Student: The target is a sulfurtransferase TusA family protein from an Anaerolineales bacterium: MTNTPKPDQTIDLTGLRCPNLVIAIIAALRPMRHPQILQVIANDLTAPSNVSAWARQSGHALLEMYEENGRFIFYLQRAQHVSAASPSFNQQEAL

The starting antibody Fv, with heavy (HC) and light (LC) chains each numbered sequentially, is: VH: EVQLQQSGPVLVKPGASVKISCKASGYDSDIGAFHWVRQSNGKSLEWIGRIYVVSGRTSYKHNFKDKASLTVDKSSSTAYMELHSLTSEDSAVYYCARLGFYYWGQGTTLTVSS VL: QAVVTQESALTTSPGETVTLTCRSSTGAVTTDHYANWVQEKPDHLFTGLIAGTTNRHPGVPARFSGSLIGDKAALTITGAQTEDEAIYFCALESSGLWVFGGGTKLTVL

Predicted starting complex, target first:
């Protein structure tokens, strides 16, 4: 297991489905600061697509996803600054 | 949506090596794992192994450890499987898969003729 | 080294319920085997249906369900349709390695 990012926080969202999964990720990232890393554990089969799309749109970096023991394990790096110029983006697309 | 495009069919002689490619595109093409599976005689499936895109970490079914070598080019989201010391028993259709076994490539037919 | 066994062939009719099973040579199939079900349609068209024993992939019709029945993993098609004629494979994970069953050819007449 080389090159696995060390997380600053870990949340286990097993059993949670989108959109509530992404909502929980947003809440967990809010108090964090760049370059901190959030590890997210999930088993929603839509999570790889939804989390990847959300990360691209929100500006947070999705560093890696592992598939272990029937789960997806995401490593998300908090963006330096999510643009305040697009508050509707943060409210609608981050959900 | 994920799309997996594999390299074309290959005809080789026994003892050769070949390299099969699988290019991923879509939201999750630059993370996660590629799985490799072969289908012999048009029915049976054998899991060969898996490689993670970012770390390059691999796992192989025991009978494929000396047969297959998995690599990945992260920048192009392309996985490669090299097959060594081929025999007629290796003639099969080889598939890549992503998100476990949800998305599959179109397959690469390998024919090893003596 | 586990051997995963499926019915070689099953026949059903449109509207009927059919159940395919997946057995392991090493003992009971549990949720820790993370059973996957994969459909092969003609011209090598493969699609995942079920992962983690019960979890249906997005876009898979609700008539497909996964479960454990006794010591086996099961794929149930409730109200089979003619388009469900296909080969169905199960895969079980053990010790970080996957093993596929031999596949069940489902005929819908």
């Amino acid at each position: 297991m080389t090159n696995t990012p060390k997380p600053d926080q870990t949340i286990d969202l097993t059993g949670l489905r989108c959109p509530n999964l992404v909502i929980a990720i947003i809440a967990a990232l809010r108090p964090m600061r760049h370059p901190q890393i959030l590890q997210v554990i999930a088993n929603d089969l839509t999570a790889p697509s939804n989390v990847s799309a959300w990360a691209r749109q929100s500006g947070h970096a999705l560093l890696e996803m592992y598939e272990e023991n029937g789960r997806f394990i995401f490593y998300l790096q908090r963006a330096q600054h999510v643009s305040a110029a697009s508050p509707s983006f943060n409210q609608q697309e981050a959900l | 949506e994920v799309q997996l495009q594999q390299s074309g069919p290959v005809l080789v002689k026994p003892g050769a090596s070949v390299k099969i490619s699988c290019k991923a595109s879509g939201y999750d093409s630059d993370i996660g794992a590629f799985h490799w599976v072969r289908q012999s005689n048009g029915k049976s499936l054998e899991w060969i192994g898996r490689i993670y895109v970012v770390s390059g970490r691999t796992s192989y079914k025991h009978n494929f450890k000396d047969k297959a070598s998995l690599t990945v080019d992260k920048s192009s989201s392309t996985a490669y499987m090299e097959l060594h010391s081929l025999t007629s028993e290796d003639s099969a259709v080889y598939y890549c898969a992503r998100l476990g076994f949800y998305y599959w490539g179109q397959g690469t037919t390998l024919t090893v003729s003596s | 080294q586990a051997v995963v066994t499926q019915e070689s062939a099953l026949t059903t009719s449109p509207g009927e319920t059919v159940t395919l099973t997946c057995r392991s040579s090493t003992g009971a199939v549990t949720t820790d085997h993370y059973a996957n079900w994969v459909q092969e349609k003609p011209d090598h068209l493969f699609t995942g249906l079920i992962a983690g024993t019960t979890n249906r992939h997005p876009g898979v019709p609700a008539r497909f369900s996964g479960s454990l029945i006794g010591d086996k993993a099961a794929l149930t098609i409730t109200g089979a349709q003619t388009e469900d004629e296909a080969i169905y494979f199960c895969a079980l994970e053990s010790s970080g390695l996957w093993v596929f069953g031999g596949g069940t050819k489902l005929t819908v007449l």

Tutor: All structures and effects on binding here are model predictions, with no assay behind them.

Student: What does LC N55V do? The CDR-L2 asparagine rests against target L45.

Tutor: It is predicted to be neutral, so the starting design remains our reference. Valine meets L45 too, apparently gaining nothing from being more hydrophobic.

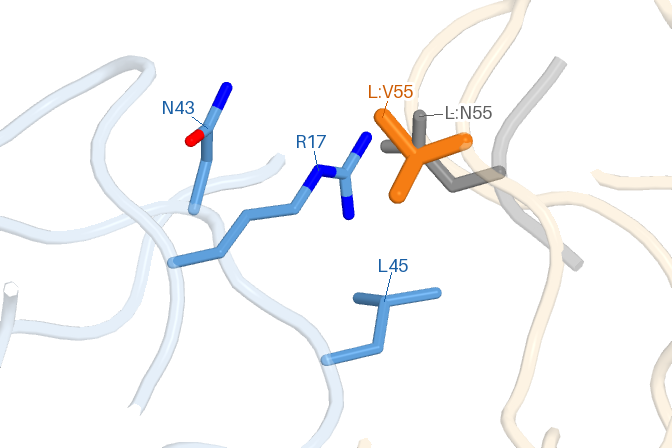
LC N55V near target R17, N43 and L45, with the old side chain gray, the new one orange and target residues blue. In every panel, a dashed line is a polar contact in that particular model; the text follows the consensus of the predictions, so the two can differ.

Student: In CDR-H3, HC L99 lies against target P48. What about L99D?

Tutor: That is expected to reduce affinity. No reliable pose emerges, but a carboxylate is probably a poor partner for proline's nonpolar ring.

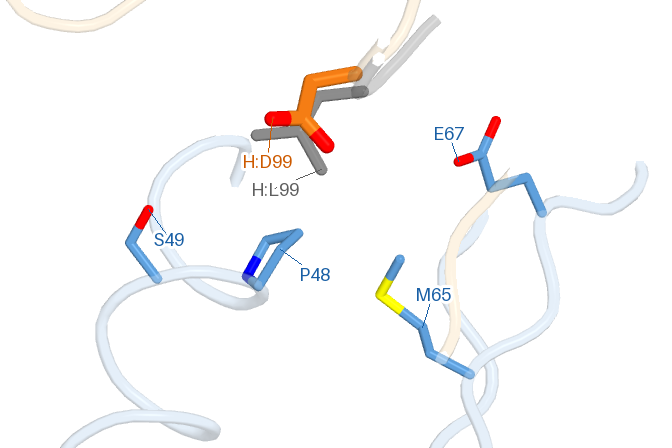
HC L99D laid onto the earlier design's pose, with target P48, S49, M65 and E67.

Student: And HC A33I, where alanine only grazes target E67?

Tutor: This design scores below the reference. Its placement is uncertain, though this part of CDR-H1 may lack room for a branched side chain.

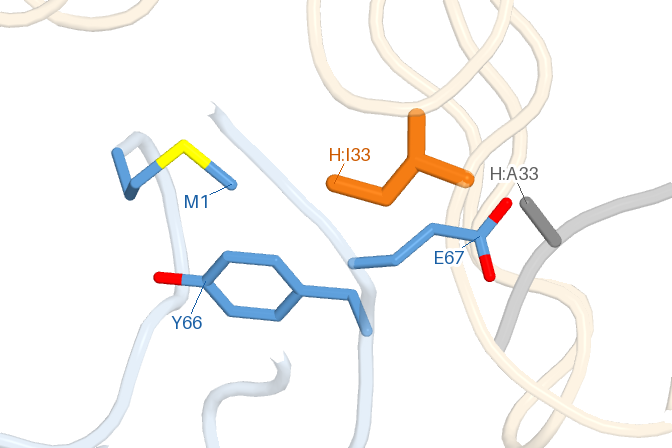
HC A33I with target Y66 and E67.

Student: Nearby, HC I31 contacts target L62 and M65. How does I31L fare?

Tutor: It scores level with the reference. Leucine keeps L62 and trades M65 for E64, while HC H35 loses its hydrogen bond to target E67, at no evident net cost.

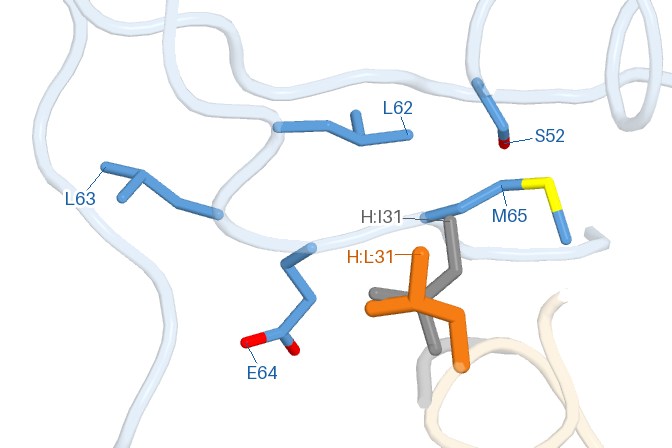
HC I31L with target L62, E64 and M65.

Student: What about HC Y27E, replacing a CDR-H1 ring that leans on target A53 and R56?

Tutor: The swap is predicted to be neutral. Glutamate hydrogen-bonds to target S49, and HC R57 gains a salt bridge with target E68. These polar gains may offset the lost ring packing.

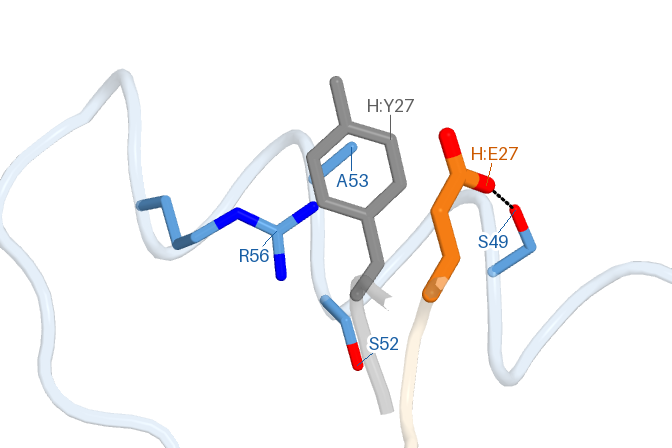
HC Y27E with target S49, A53 and R56.

Student: In CDR-H2, HC Y52 lies against target Y66 and hydrogen-bonds to the E67 backbone. What does Y52W do?

Tutor: It is predicted to weaken binding greatly, and no dependable pose is found. Tryptophan is bulkier and lacks the hydroxyl, so it may spoil both the fit and the hydrogen bond.

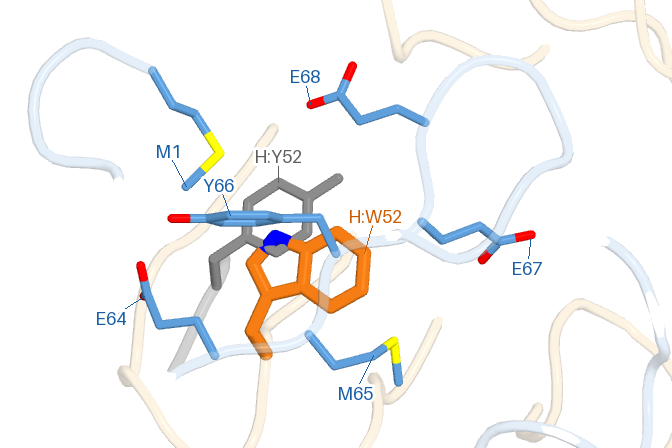
HC Y52W with target Y66 and E67.

Student: Back at the leucine touching target P48, what about HC L99I?

Tutor: This design is expected to be a much stronger binder and becomes the reference. Isoleucine keeps P48 and also reaches target F72, while HC R57 gains a hydrogen bond to target T4. Branching closer to the backbone probably suits this hydrophobic patch.

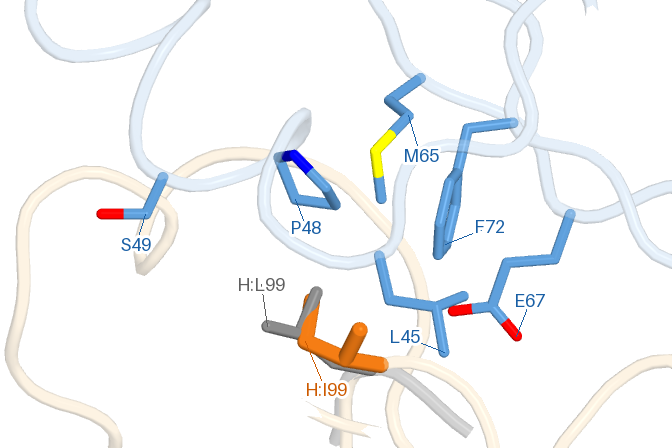
HC L99I with target P48 and F72.

Student: HC Y27 now touches target A53 and R56, with a backbone hydrogen bond to R56. What happens with Y27V?

Tutor: It is expected to enhance affinity, and is carried forward. Valine preserves those interactions and adds target S49 and S52. A compact side chain seems to settle more closely against this helix.

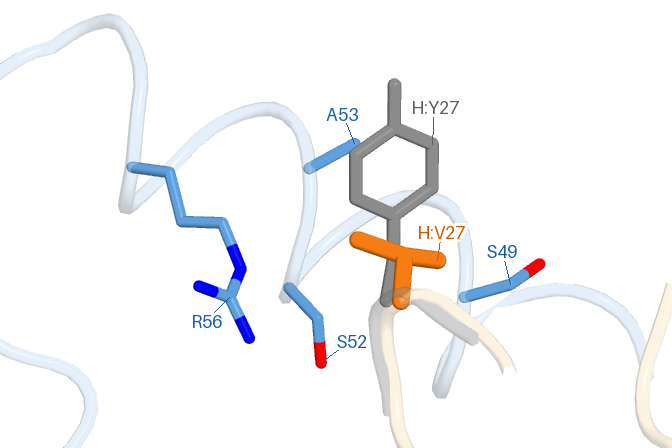
HC Y27V with target S49, S52, A53 and R56.

Student: And HC I99F, where isoleucine spans target P48 and F72?

Tutor: It scores below the reference, so isoleucine stays. Phenylalanine retains P48 but meets M65 instead of F72, suggesting that shape matters here as well as hydrophobicity.

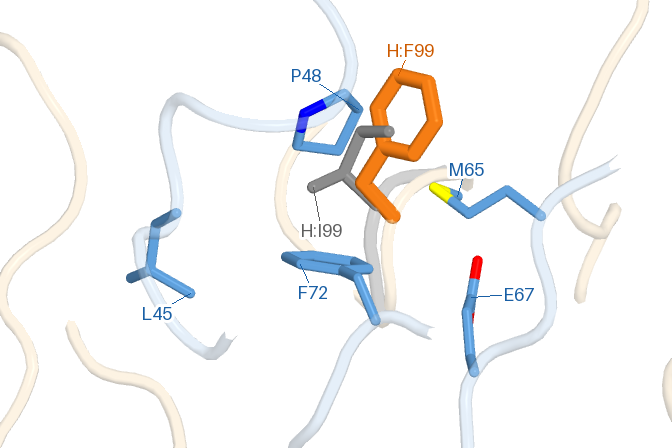
HC I99F with target P48, M65 and F72.

Student: In CDR-L3, LC E93 just brushes target N69 and G70. How does E93D fare?

Tutor: Affinity is expected to stay about the same. The shorter aspartate has no persistent target contact, so the original touch probably contributes little.

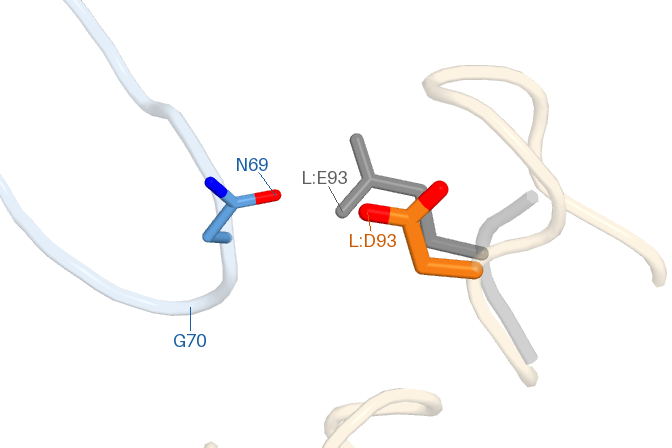
LC E93D with target N69 and G70.

Student: What about HC Y52T, at the tyrosine engaging target Y66 and the E67 backbone?

Tutor: That is predicted to be strongly deleterious. The pose is unresolved, but threonine is probably too short to do either job. With tryptophan also disfavored, the site seems to need tyrosine's particular ring and hydroxyl reach.

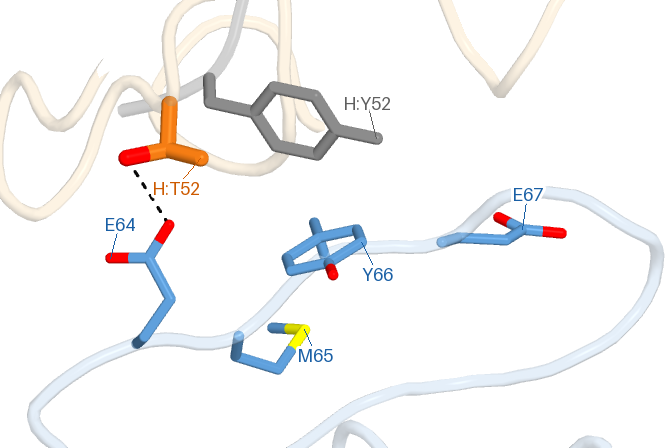
HC Y52T with target Y66 and E67.

Student: HC D28, in CDR-H1, sits against target P48 and S49. What does D28Y do?

Tutor: The design is expected to be a far weaker binder. Tyrosine meets target S52 instead, and HC G32 and V54 gain backbone hydrogen bonds to target E64. However, target R56 loses its hydrogen bond with HC V27 and its salt bridge with HC D30, and HC I31 leaves target M65. The large ring probably displaces the loop.

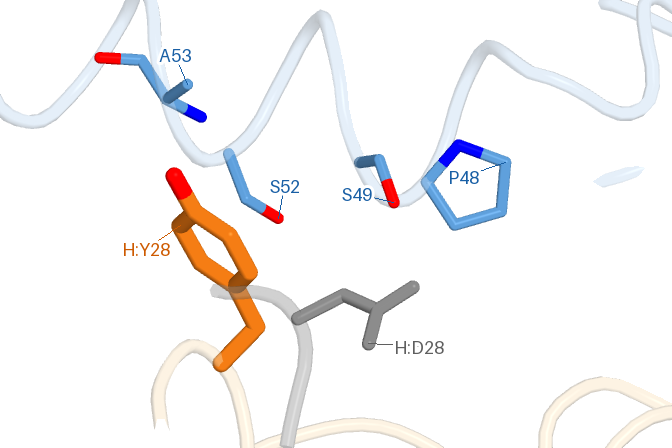
HC D28Y with target P48, S49 and S52.

Student: And LC Y34I, where the CDR-L1 tyrosine covers target N69 and G70?

Tutor: It scores about even with the reference. Isoleucine covers the same residues, so the ring seems dispensable, although HC G100 loses its backbone hydrogen bond to target E67.

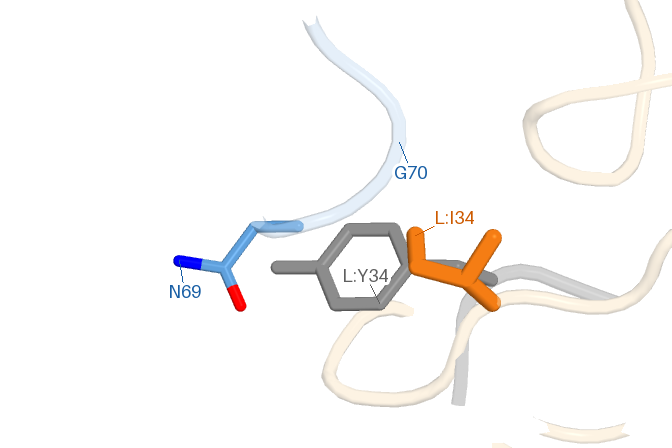
LC Y34I with target N69 and G70.

Student: The reference still has that bond from CDR-H3 to target E67. What about HC G100M?

Tutor: This swap is predicted to strengthen binding and joins the reference. Methionine keeps the backbone bond and lays its side chain against target E67, G70, R71 and F72. It likely fills space that glycine leaves empty, outweighing the lost contact between HC D28 and target S49.

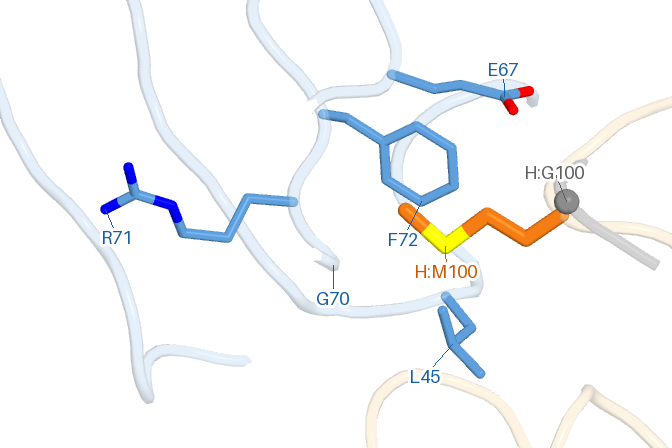
HC G100M with target E67, G70, R71 and F72.

Student: HC V27 contacts target S49, S52, A53 and R56. How does V27I compare?

Tutor: It is predicted to be neutral, so valine stays. Isoleucine makes the same contacts, including the backbone hydrogen bond to R56, and its extra carbon apparently adds little.

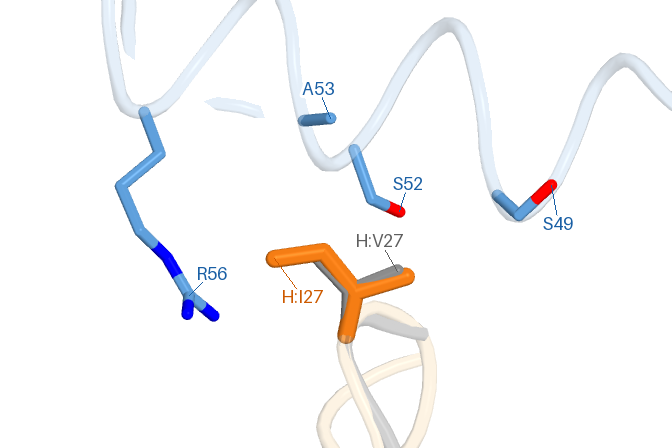
HC V27I with target S49, S52, A53 and R56.

Student: What does LC P58E do, where the CDR-L2 proline touches target T46?

Tutor: Predicted binding hardly changes. Glutamate still touches T46, while HC D28 regains target S49 and HC I31 loses contact with target E64. This site does not seem to require proline.

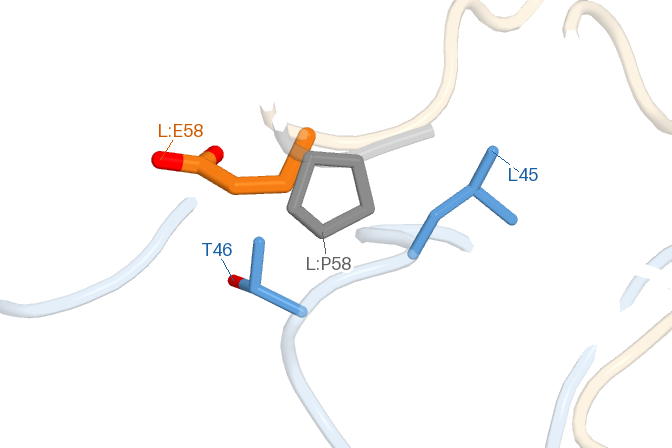
LC P58E with target L45 and T46.

Student: HC D30 forms a salt bridge from CDR-H1 to target R56. What about D30V?

Tutor: It scores on a par with the reference. Valine makes no lasting target contact, and the HC V27 backbone bond to R56 also goes. The contacts do not explain why these losses are tolerated.

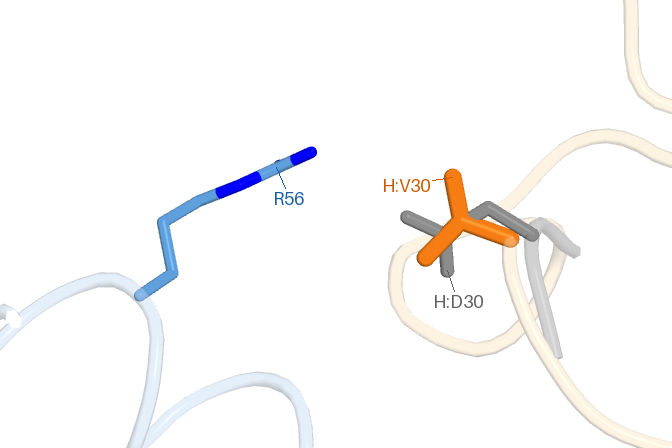
HC D30V with target R56.

Student: And LC R56N, at a CDR-L2 arginine that only skims target L45?

Tutor: It is predicted to be neutral. Asparagine likewise skims L45, while HC R57 exchanges its salt bridge with target E68 for a hydrogen bond to target T4. The swapped position is probably too peripheral to matter much.

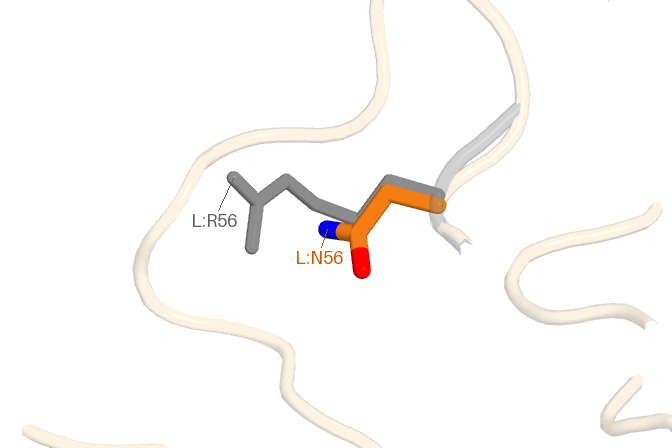
LC R56N, with no target residue close enough to be drawn.

Student: Which design is best overall?

Tutor: The one carrying HC Y27V+L99I+G100M, which is expected to be a much stronger binder than the start and has a confidently modelled interface: VH: EVQLQQSGPVLVKPGASVKISCKASGVDSDIGAFHWVRQSNGKSLEWIGRIYVVSGRTSYKHNFKDKASLTVDKSSSTAYMELHSLTSEDSAVYYCARIMFYYWGQGTTLTVSS VL: QAVVTQESALTTSPGETVTLTCRSSTGAVTTDHYANWVQEKPDHLFTGLIAGTTNRHPGVPARFSGSLIGDKAALTITGAQTEDEAIYFCALESSGLWVFGGGTKLTVL

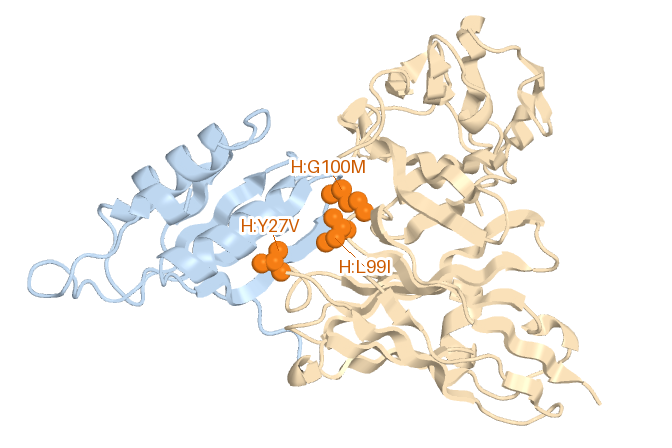
The final complex, with the target pale blue, the binder pale orange and side chains that differ from the start as orange spheres.

Student: What does this target want from a binder?

Tutor: The predictions favor well-fitted hydrophobic side chains in CDR-H3: isoleucine at HC 99 against target P48 and F72, and methionine at HC 100 reaching target G70, R71 and F72, both with backbone hydrogen bonds to target E67. They also favor valine or isoleucine at HC 27 along the target helix, and tyrosine at HC 52 beside target Y66 and E67. The LC contacts around target L45, T46, N69 and G70 tolerate the swaps tried.

They disfavor aspartate or phenylalanine at HC 99, tryptophan or threonine at HC 52, and added bulk such as tyrosine at HC 28 or isoleucine at HC 33. Close packing appears to matter more than the salt bridge at HC 30.